# Shaping a minibinder against exodeoxyribonuclease 7 small subunit

The target was the exodeoxyribonuclease 7 small subunit from Orientia.

Target sequence: MNKEKSIDDMSFEEALNELEQIVKIVDSGQEKLEDIIKAFERGAALKKHCEKKLSEAKFRIEKVVNDNANNVSSTEVKL

Starting binder sequence: PDLSGLSPREQQRVRRQKASELTDATHRHMIRKIVRRFGGPGAARFLRYAARVDPSPEIIREGQQLHADMQ

Predicted structure:
Amino acid sequence: MNKEKSIDDMSFEEALNELEQIVKIVDSGQEKLEDIIKAFERGAALKKHCEKKLSEAKFRIEKVVNDNANNVSSTEVKL
Amino acid sequence: PDLSGLSPREQQRVRRQKASELTDATHRHMIRKIVRRFGGPGAARFLRYAARVDPSPEIIREGQQLHADMQ
């Protein structure tokens, strides 16, 4: 089905790519006010998701740094 | 951006900066387009809404200035 992918399911890079696409669409197309407002809302949601993914990566980076300070093995976790 | 050779902490900083820059560009383009297209009370209402969804304060100020210049 042709539907927008849920932002919660996006990787950081996927969200960043959609932000780039939104910029290009808004800059080049003729959108109705309603569509522009929806794009603005989606852009804000994508930014929040990017921040969430970065915060999750920061937590995992800090865990690895703490473990490596004692030269102990760390567990690799998928992001 | 080229992230090779950067520490994980530096990579996170670069990615955060890129996300912020793209979000700011998106909001700047949309705000300017709305202000120029609709003007008046419609643009003012949208600027108050846009401030609530947390774009950078500078971008909101730019849109408000454009709106004022068109008055």
């Amino acid at each position: 089905m042709n539907k927008e992918k849920s932002i919660d399911d996006m990787s950081f890079e996927e969200a960043l790519n959609e932000l780039e696409q939104i910029v290009k669409i808004v800059d080049s197309g003729q959108e109705k006010l309603e569509d522009i407002i929806k794009a603005f809302e989606r852009g804000a949601a994508l930014k929040k998701h990017c921040e969430k993914k970065l915060s999750e990566a920061k937590f995992r980076i800090e865990k690895v740094v703490n473990d490596n300070a004692n030269n102990v093995s760390s567990t690799e976790v998928k992001l | 951006p080229d992230l090779s050779g950067l520490s994980p902490r530096e990579q996170q900083r670069v990615r955060r900066q890129k996300a912020s820059e793209l979000t700011d560009a998106t909001h700047r383009h949309m705000i300017r387009k709305i202000v120029r297209r609709f003007g008046g009370p419609g643009a003012a209402r949208f600027l108050r809404y846009a401030a609530r969804v947390d774009p950078s304060p500078e971008i909101i100020r730019e849109g408000q200035q454009l709106h004022a210049d068109m008055q």

All structures and binding effects here were computed rather than measured, and they may be mistaken.

## The patch around target F40 and L33

Round 1 made the swap H27->I in the binder's first helix. The starting design had no reliable placement on the target, so no partners could be assigned to H27. With this swap, the binder was predicted to bind far better. It now took up a defined position, with I27 against target F40 and K47. Isoleucine probably suited the aromatic ring and the hydrocarbon stem of the lysine better than polar histidine did. This variant became the parent sequence, the design on which further swaps were made.

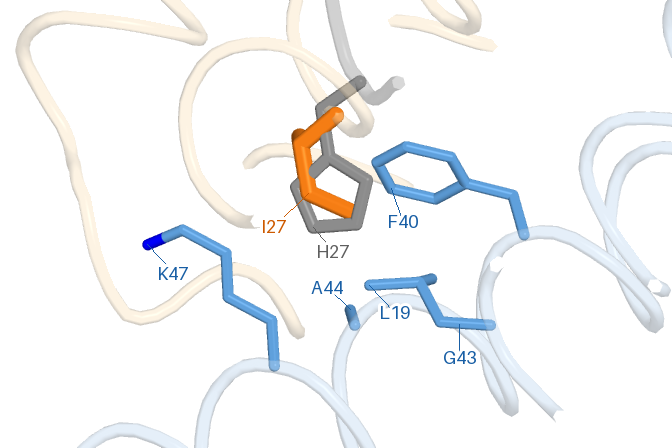
H27->I near target L19, F40, G43, A44 and K47, with the old binder laid onto the new pose, the old side chain gray, the new one orange and target residues blue. In every panel, a dashed line is a polar contact in that particular model; the text follows the consensus of the predictions, so the two can differ.

Round 2 tried I31->V + F38->I in the same helix. Binder I31 had rested on target F40, and binder F38 on target L33 and I36. Carrying both swaps, the binder was expected to attach less firmly, and the parent sequence was kept. V31 still reached F40, but I38 touched only L33. New contacts appeared from binder L22 and I27, while binder M30, K33 and I34 lost target V23, D27 and V26, respectively. The smaller side chains may have let the helix shift, though neither swap could be blamed alone.

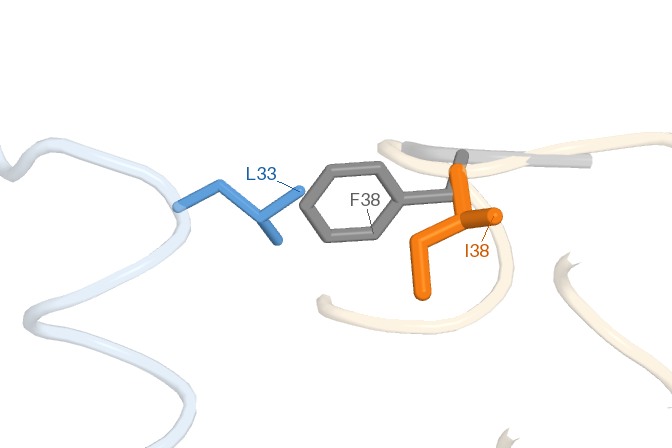
F38->I beside target L33, with the old binder superimposed on the new pose.

## The second helix and target I37

Round 3 combined F38->D + Y49->D. Binder F38 had covered target L33 and I36, while Y49, in the binder's second helix, had lain against target I37 and E41 and hydrogen-bonded to E41. With these swaps, predicted affinity fell steeply, and the pair was dropped. No dependable bound arrangement remained. A likely reason was the cost of putting short, charged side chains against hydrophobic ones, perhaps compounded by repulsion between binder D49 and target E41.

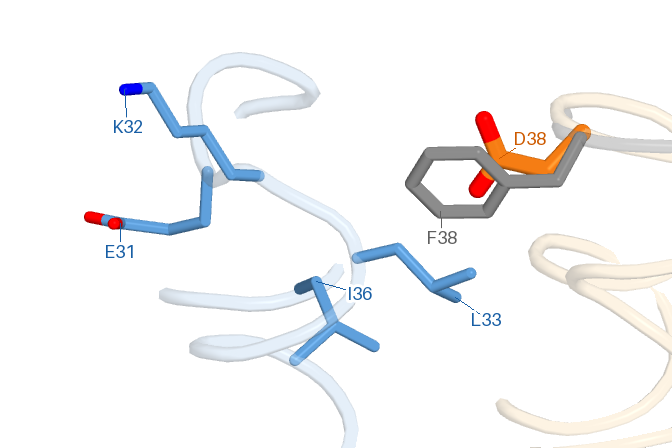
F38->D near target E31, K32, L33 and I36, with the variant laid onto the earlier design's pose.

Round 4 made Y49->V alone, again replacing the tyrosine that met target I37 and E41. With this change, the binder was predicted to bind better. V49 touched the same target residues without the hydrogen bond, while binder R45 and F46 gained contact with target I37, and binder V53 with target A44. A compact hydrophobic residue seemed to let the second helix settle closer, which may have been worth more than the bond. V49 entered the parent sequence.

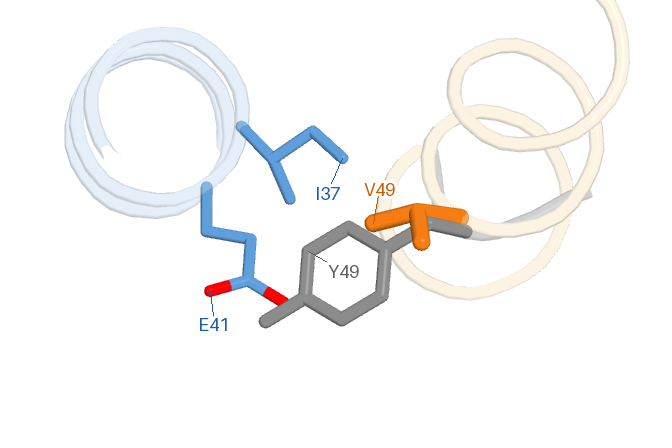
Y49->V alongside target I37 and E41.

## The target loop around G29 and its flanks

Round 5 tested I34->W, where the binder's isoleucine had sat against target V26 and I36, on either side of a loop. Carrying tryptophan, the binder was expected to attach far less firmly, so I34 stayed. The variant could no longer be placed on the target with confidence. Both residues are hydrophobic, so the likely problem was size, with the large indole ring crowding a space that isoleucine already filled.

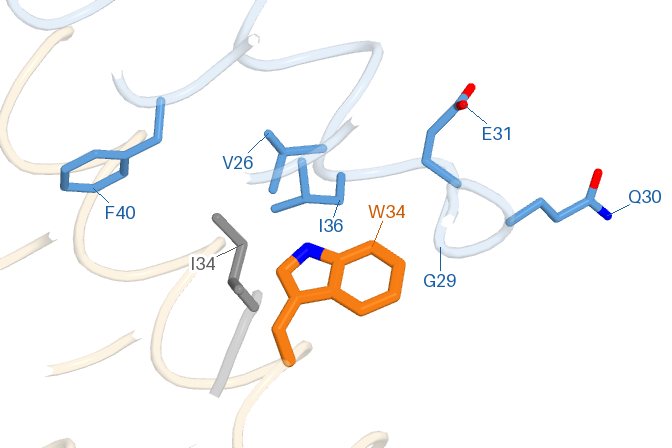
I34->W among target V26, G29, Q30, E31, I36 and F40.

Round 6 made R37->F. Binder R37 had leaned on target G29 and hydrogen-bonded to the backbone of G29 and E31. With phenylalanine there, computed affinity fell sharply, and the swap was discarded. F37 still touched G29, and binder T26 picked up target V23, but the backbone bonds were gone. Loops often expose carbonyl groups, and phenylalanine's inability to donate a hydrogen bond to them probably explained the loss.

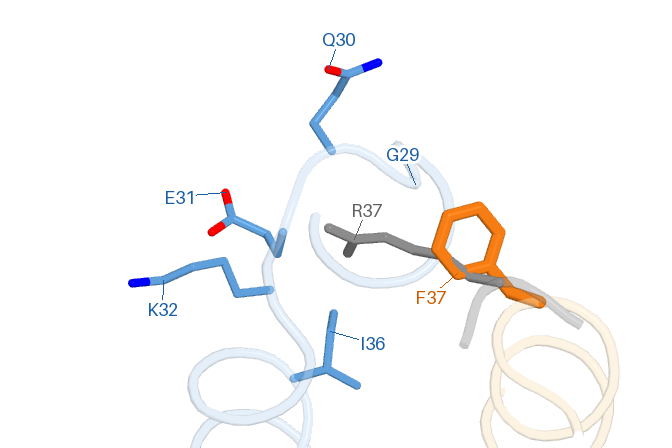
R37->F beside target G29, Q30, E31, K32 and I36.

Round 7 paired I27->M + I34->K. Binder I27 had contacted target F40 and K47, and binder I34 had contacted target V26 and I36. With both swaps made, the binder was predicted to bind far worse, leaving the parent sequence unchanged. No convincing complex emerged. Burying a lysine's charge between hydrophobic residues was a plausible cause, but the effect of the more flexible methionine could not be separated from it.

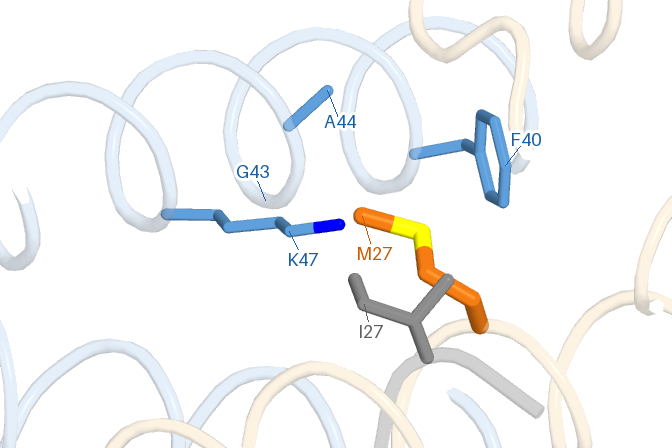
I27->M near target F40, G43, A44 and K47.

## Along the first helix, past target L19, K47 and L54

Round 8 introduced Q12->E + T26->M. Binder Q12 had only grazed target K58, and binder T26 had touched target L19. Carrying the pair, the binder was expected to attach more firmly. E12 met target I61, and M26 spread across target L16, L19, E20 and V23. Binder R16 also gained target K58, while binder T23 traded target K47 for L19. The long methionine plausibly covered hydrophobic surface beyond threonine's reach, although neither swap was tested alone. Both passed into the parent sequence.

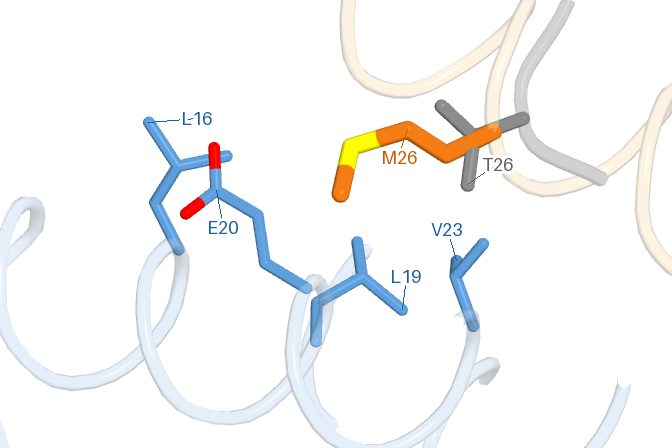
T26->M with target L16, L19, E20 and V23.

Round 9 tried S20->R + G42->R. Binder S20 had just brushed target L54, and G42, in the binder's second helix, had hardly reached target L33. With the arginines, predicted affinity stayed about where it was, and neither was kept. R20 formed a salt bridge with target E51, and R42 lay against L33. However, binder F38, F46 and V53 lost target I36, I37 and E41, respectively. The gains and losses may have cancelled, and a salt bridge exposed to water often adds little.

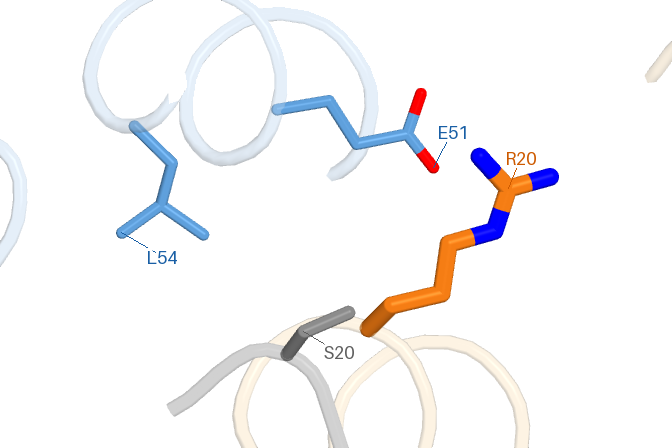
S20->R next to target E51 and L54.

Round 10 made T23->I + I27->R. Binder T23 had rested on target L19 and C50, and binder I27 on target F40 and K47. With these changes, the binder was predicted to bind far worse, so the parent sequence stood. I23 touched L19 and K47, while R27 found no stable partner. Binder R16, A19 and M26 also lost target K58, F12 and L16, respectively. A positive charge beside target K47, in place of a hydrophobic contact, was the likelier culprit, though I23 may have contributed.

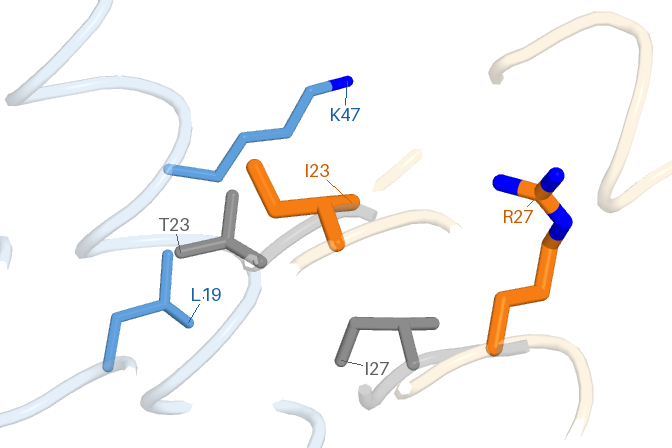
T23->I + I27->R near target L19 and K47, with the old binder laid onto the new pose.

Round 11 combined D24->I + R37->V. Binder D24 had formed a salt bridge with target K47, despite lying near the like charge of target E51, and binder R37 had bonded to the target backbone at G29 and E31. With both replaced, modelled affinity fell a long way, and the variant was set aside. Its position on the target became uncertain. Neither new side chain could reproduce those polar interactions, which probably mattered, but the cost of losing D24 alone remained unknown.

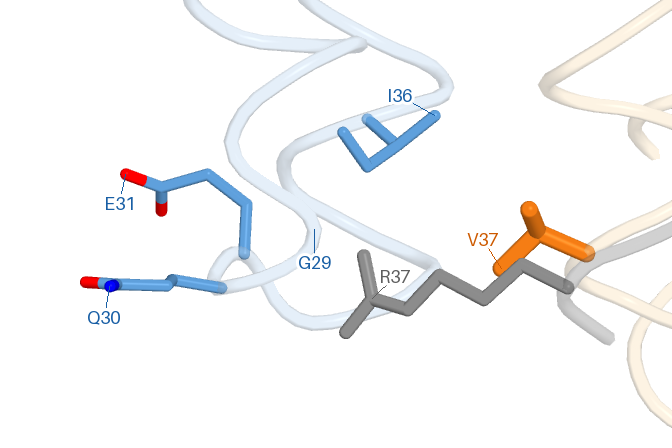
R37->V near target G29, Q30, E31 and I36, with the variant superimposed on the earlier design's pose.

Round 12 tested R16->Q + F38->M. Binder R16 had lain along target L54 and K58, and binder F38 against target L33 and I36. Carrying these swaps, the binder was expected to attach less firmly, and neither was retained. Both new residues kept the old partners, and Q16 added a hydrogen bond to the L54 backbone. Binder I34 gained target F40, but binder F46 and V53 lost target I37 and E41, respectively. Loosening of the second helix may have outweighed the gains, though the contacts did not show which swap caused it.

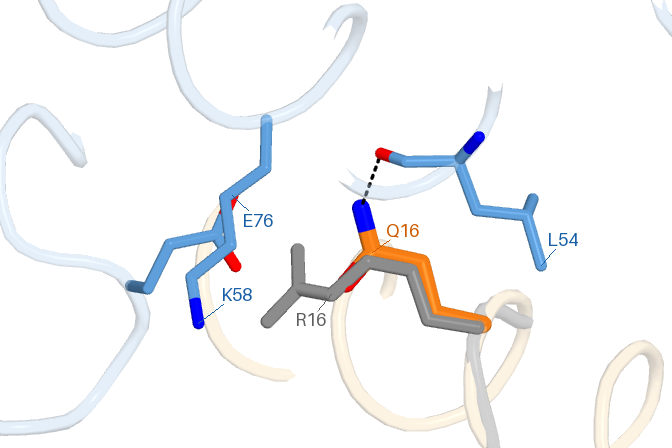
R16->Q with target L54, K58 and E76.

Round 13 made S20->Y + T23->L. Binder S20 had scarcely met target L54, while binder T23 had touched target L19 and C50. With both swaps, the binder was predicted to bind better. Y20 lay across target E51 and L54, and L23 nestled against target K47 and C50, although binder A19 lost target F12. The larger side chains probably filled space along this target helix, with the credit belonging to the pair. Both joined the parent sequence.

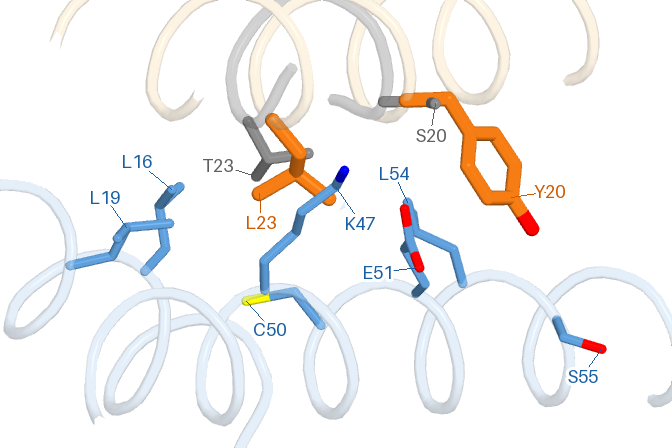
S20->Y + T23->L among target L16, L19, K47, C50, E51, L54 and S55.

## The rim of the interface

Round 14 tried E12->F. In the current parent sequence, binder E12 no longer had a consistent target partner. With phenylalanine, predicted affinity stayed roughly level, so E12 remained. The new ring touched target A57, but a contact with so small a side chain at the edge of the interface apparently offered little.

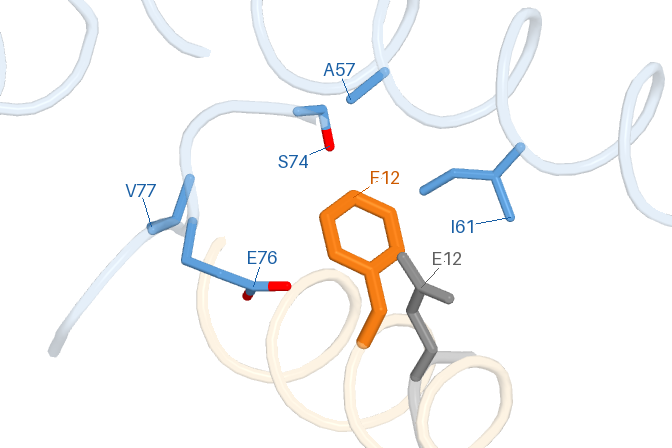
E12->F near target A57, I61, S74, E76 and V77.

Round 15 made R37->Q, replacing the binder arginine that bonded to the backbone of target G29 and E31. Carrying glutamine, the binder was expected to attach with about equal firmness, and R37 was kept. Q37 preserved the packing and the hydrogen bond at G29 but not the bond to E31, while binder F38 gained target K32. Set beside the phenylalanine result, this suggested that a hydrogen bond donor mattered more here than a positive charge.

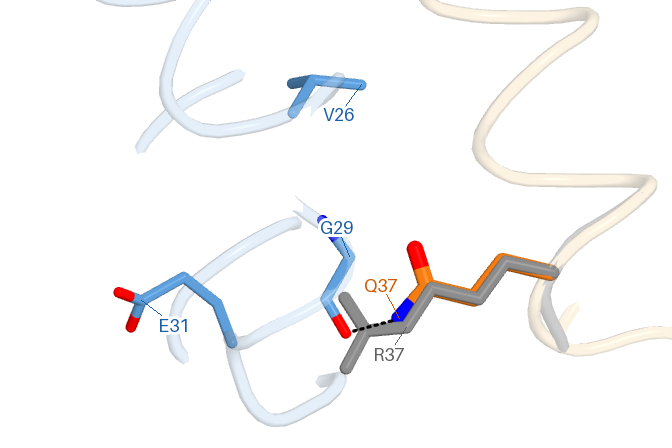
R37->Q beside target V26, G29 and E31, with the old binder laid onto the new pose.

Round 16 tested A19->V, where the binder's alanine had touched target L54. With this swap, the binder was predicted to bind about equally well, and the parent sequence did not change. V19 kept L54 and also reached target F12, an addition that was perhaps too marginal to matter.

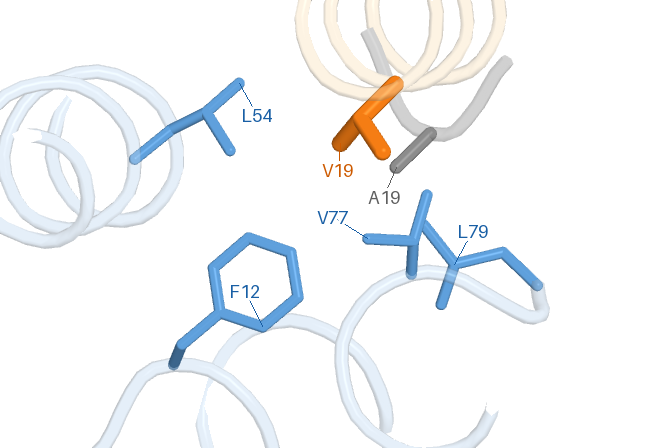
A19->V among target F12, L54, V77 and L79.

## The whole interface

The best design overall came from round 13. It carried Q12->E + S20->Y + T23->L + T26->M + H27->I + Y49->V and was predicted to bind far better than the start, through a confidently modelled interface.

Final binder sequence: PDLSGLSPREQERVRRQKAYELLDAMIRHMIRKIVRRFGGPGAARFLRVAARVDPSPEIIREGQQLHADMQ

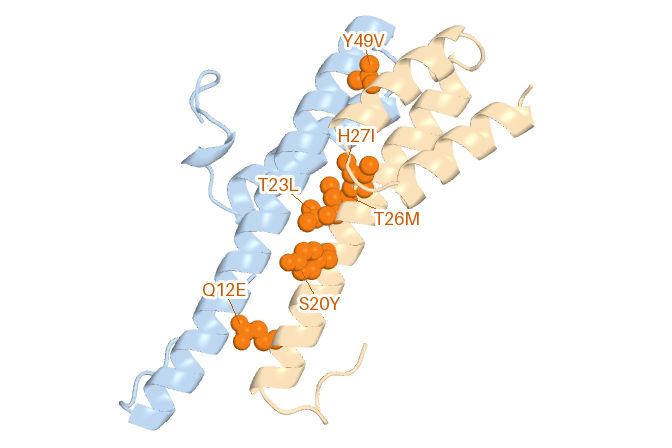
The whole final complex, with the target pale blue, the binder pale orange and the side chains that differ from the start as orange spheres.

The predictions favored a closely fitted hydrophobic core around target F40, supplied by binder I27, M30 and I31 in the first helix and F46, A50 and V53 in the second. The clearest support was for isoleucine at binder position 27 and a compact valine at 49. Binder I34 and F38 extended the core toward target V26, L33 and I36. Every variant lacking F38 fared worse, although each also carried another swap. Larger side chains at binder positions 20, 23 and 26, namely tyrosine, leucine and methionine, were favored as parts of paired swaps.

Around that core, the predictions favored a hydrogen bond donor, arginine or glutamine, at binder position 37 for the target's loop backbone. The best design also held salt bridges from binder D24 and D54 to target K47, and from binder R45 to target E34. Extra hydrophobic bulk at binder positions 12 and 19 brought no predicted benefit. The predictions argued against tryptophan at binder position 34, nonpolar residues at 37, and combinations that put a charge at 27, 34, 38 or 49.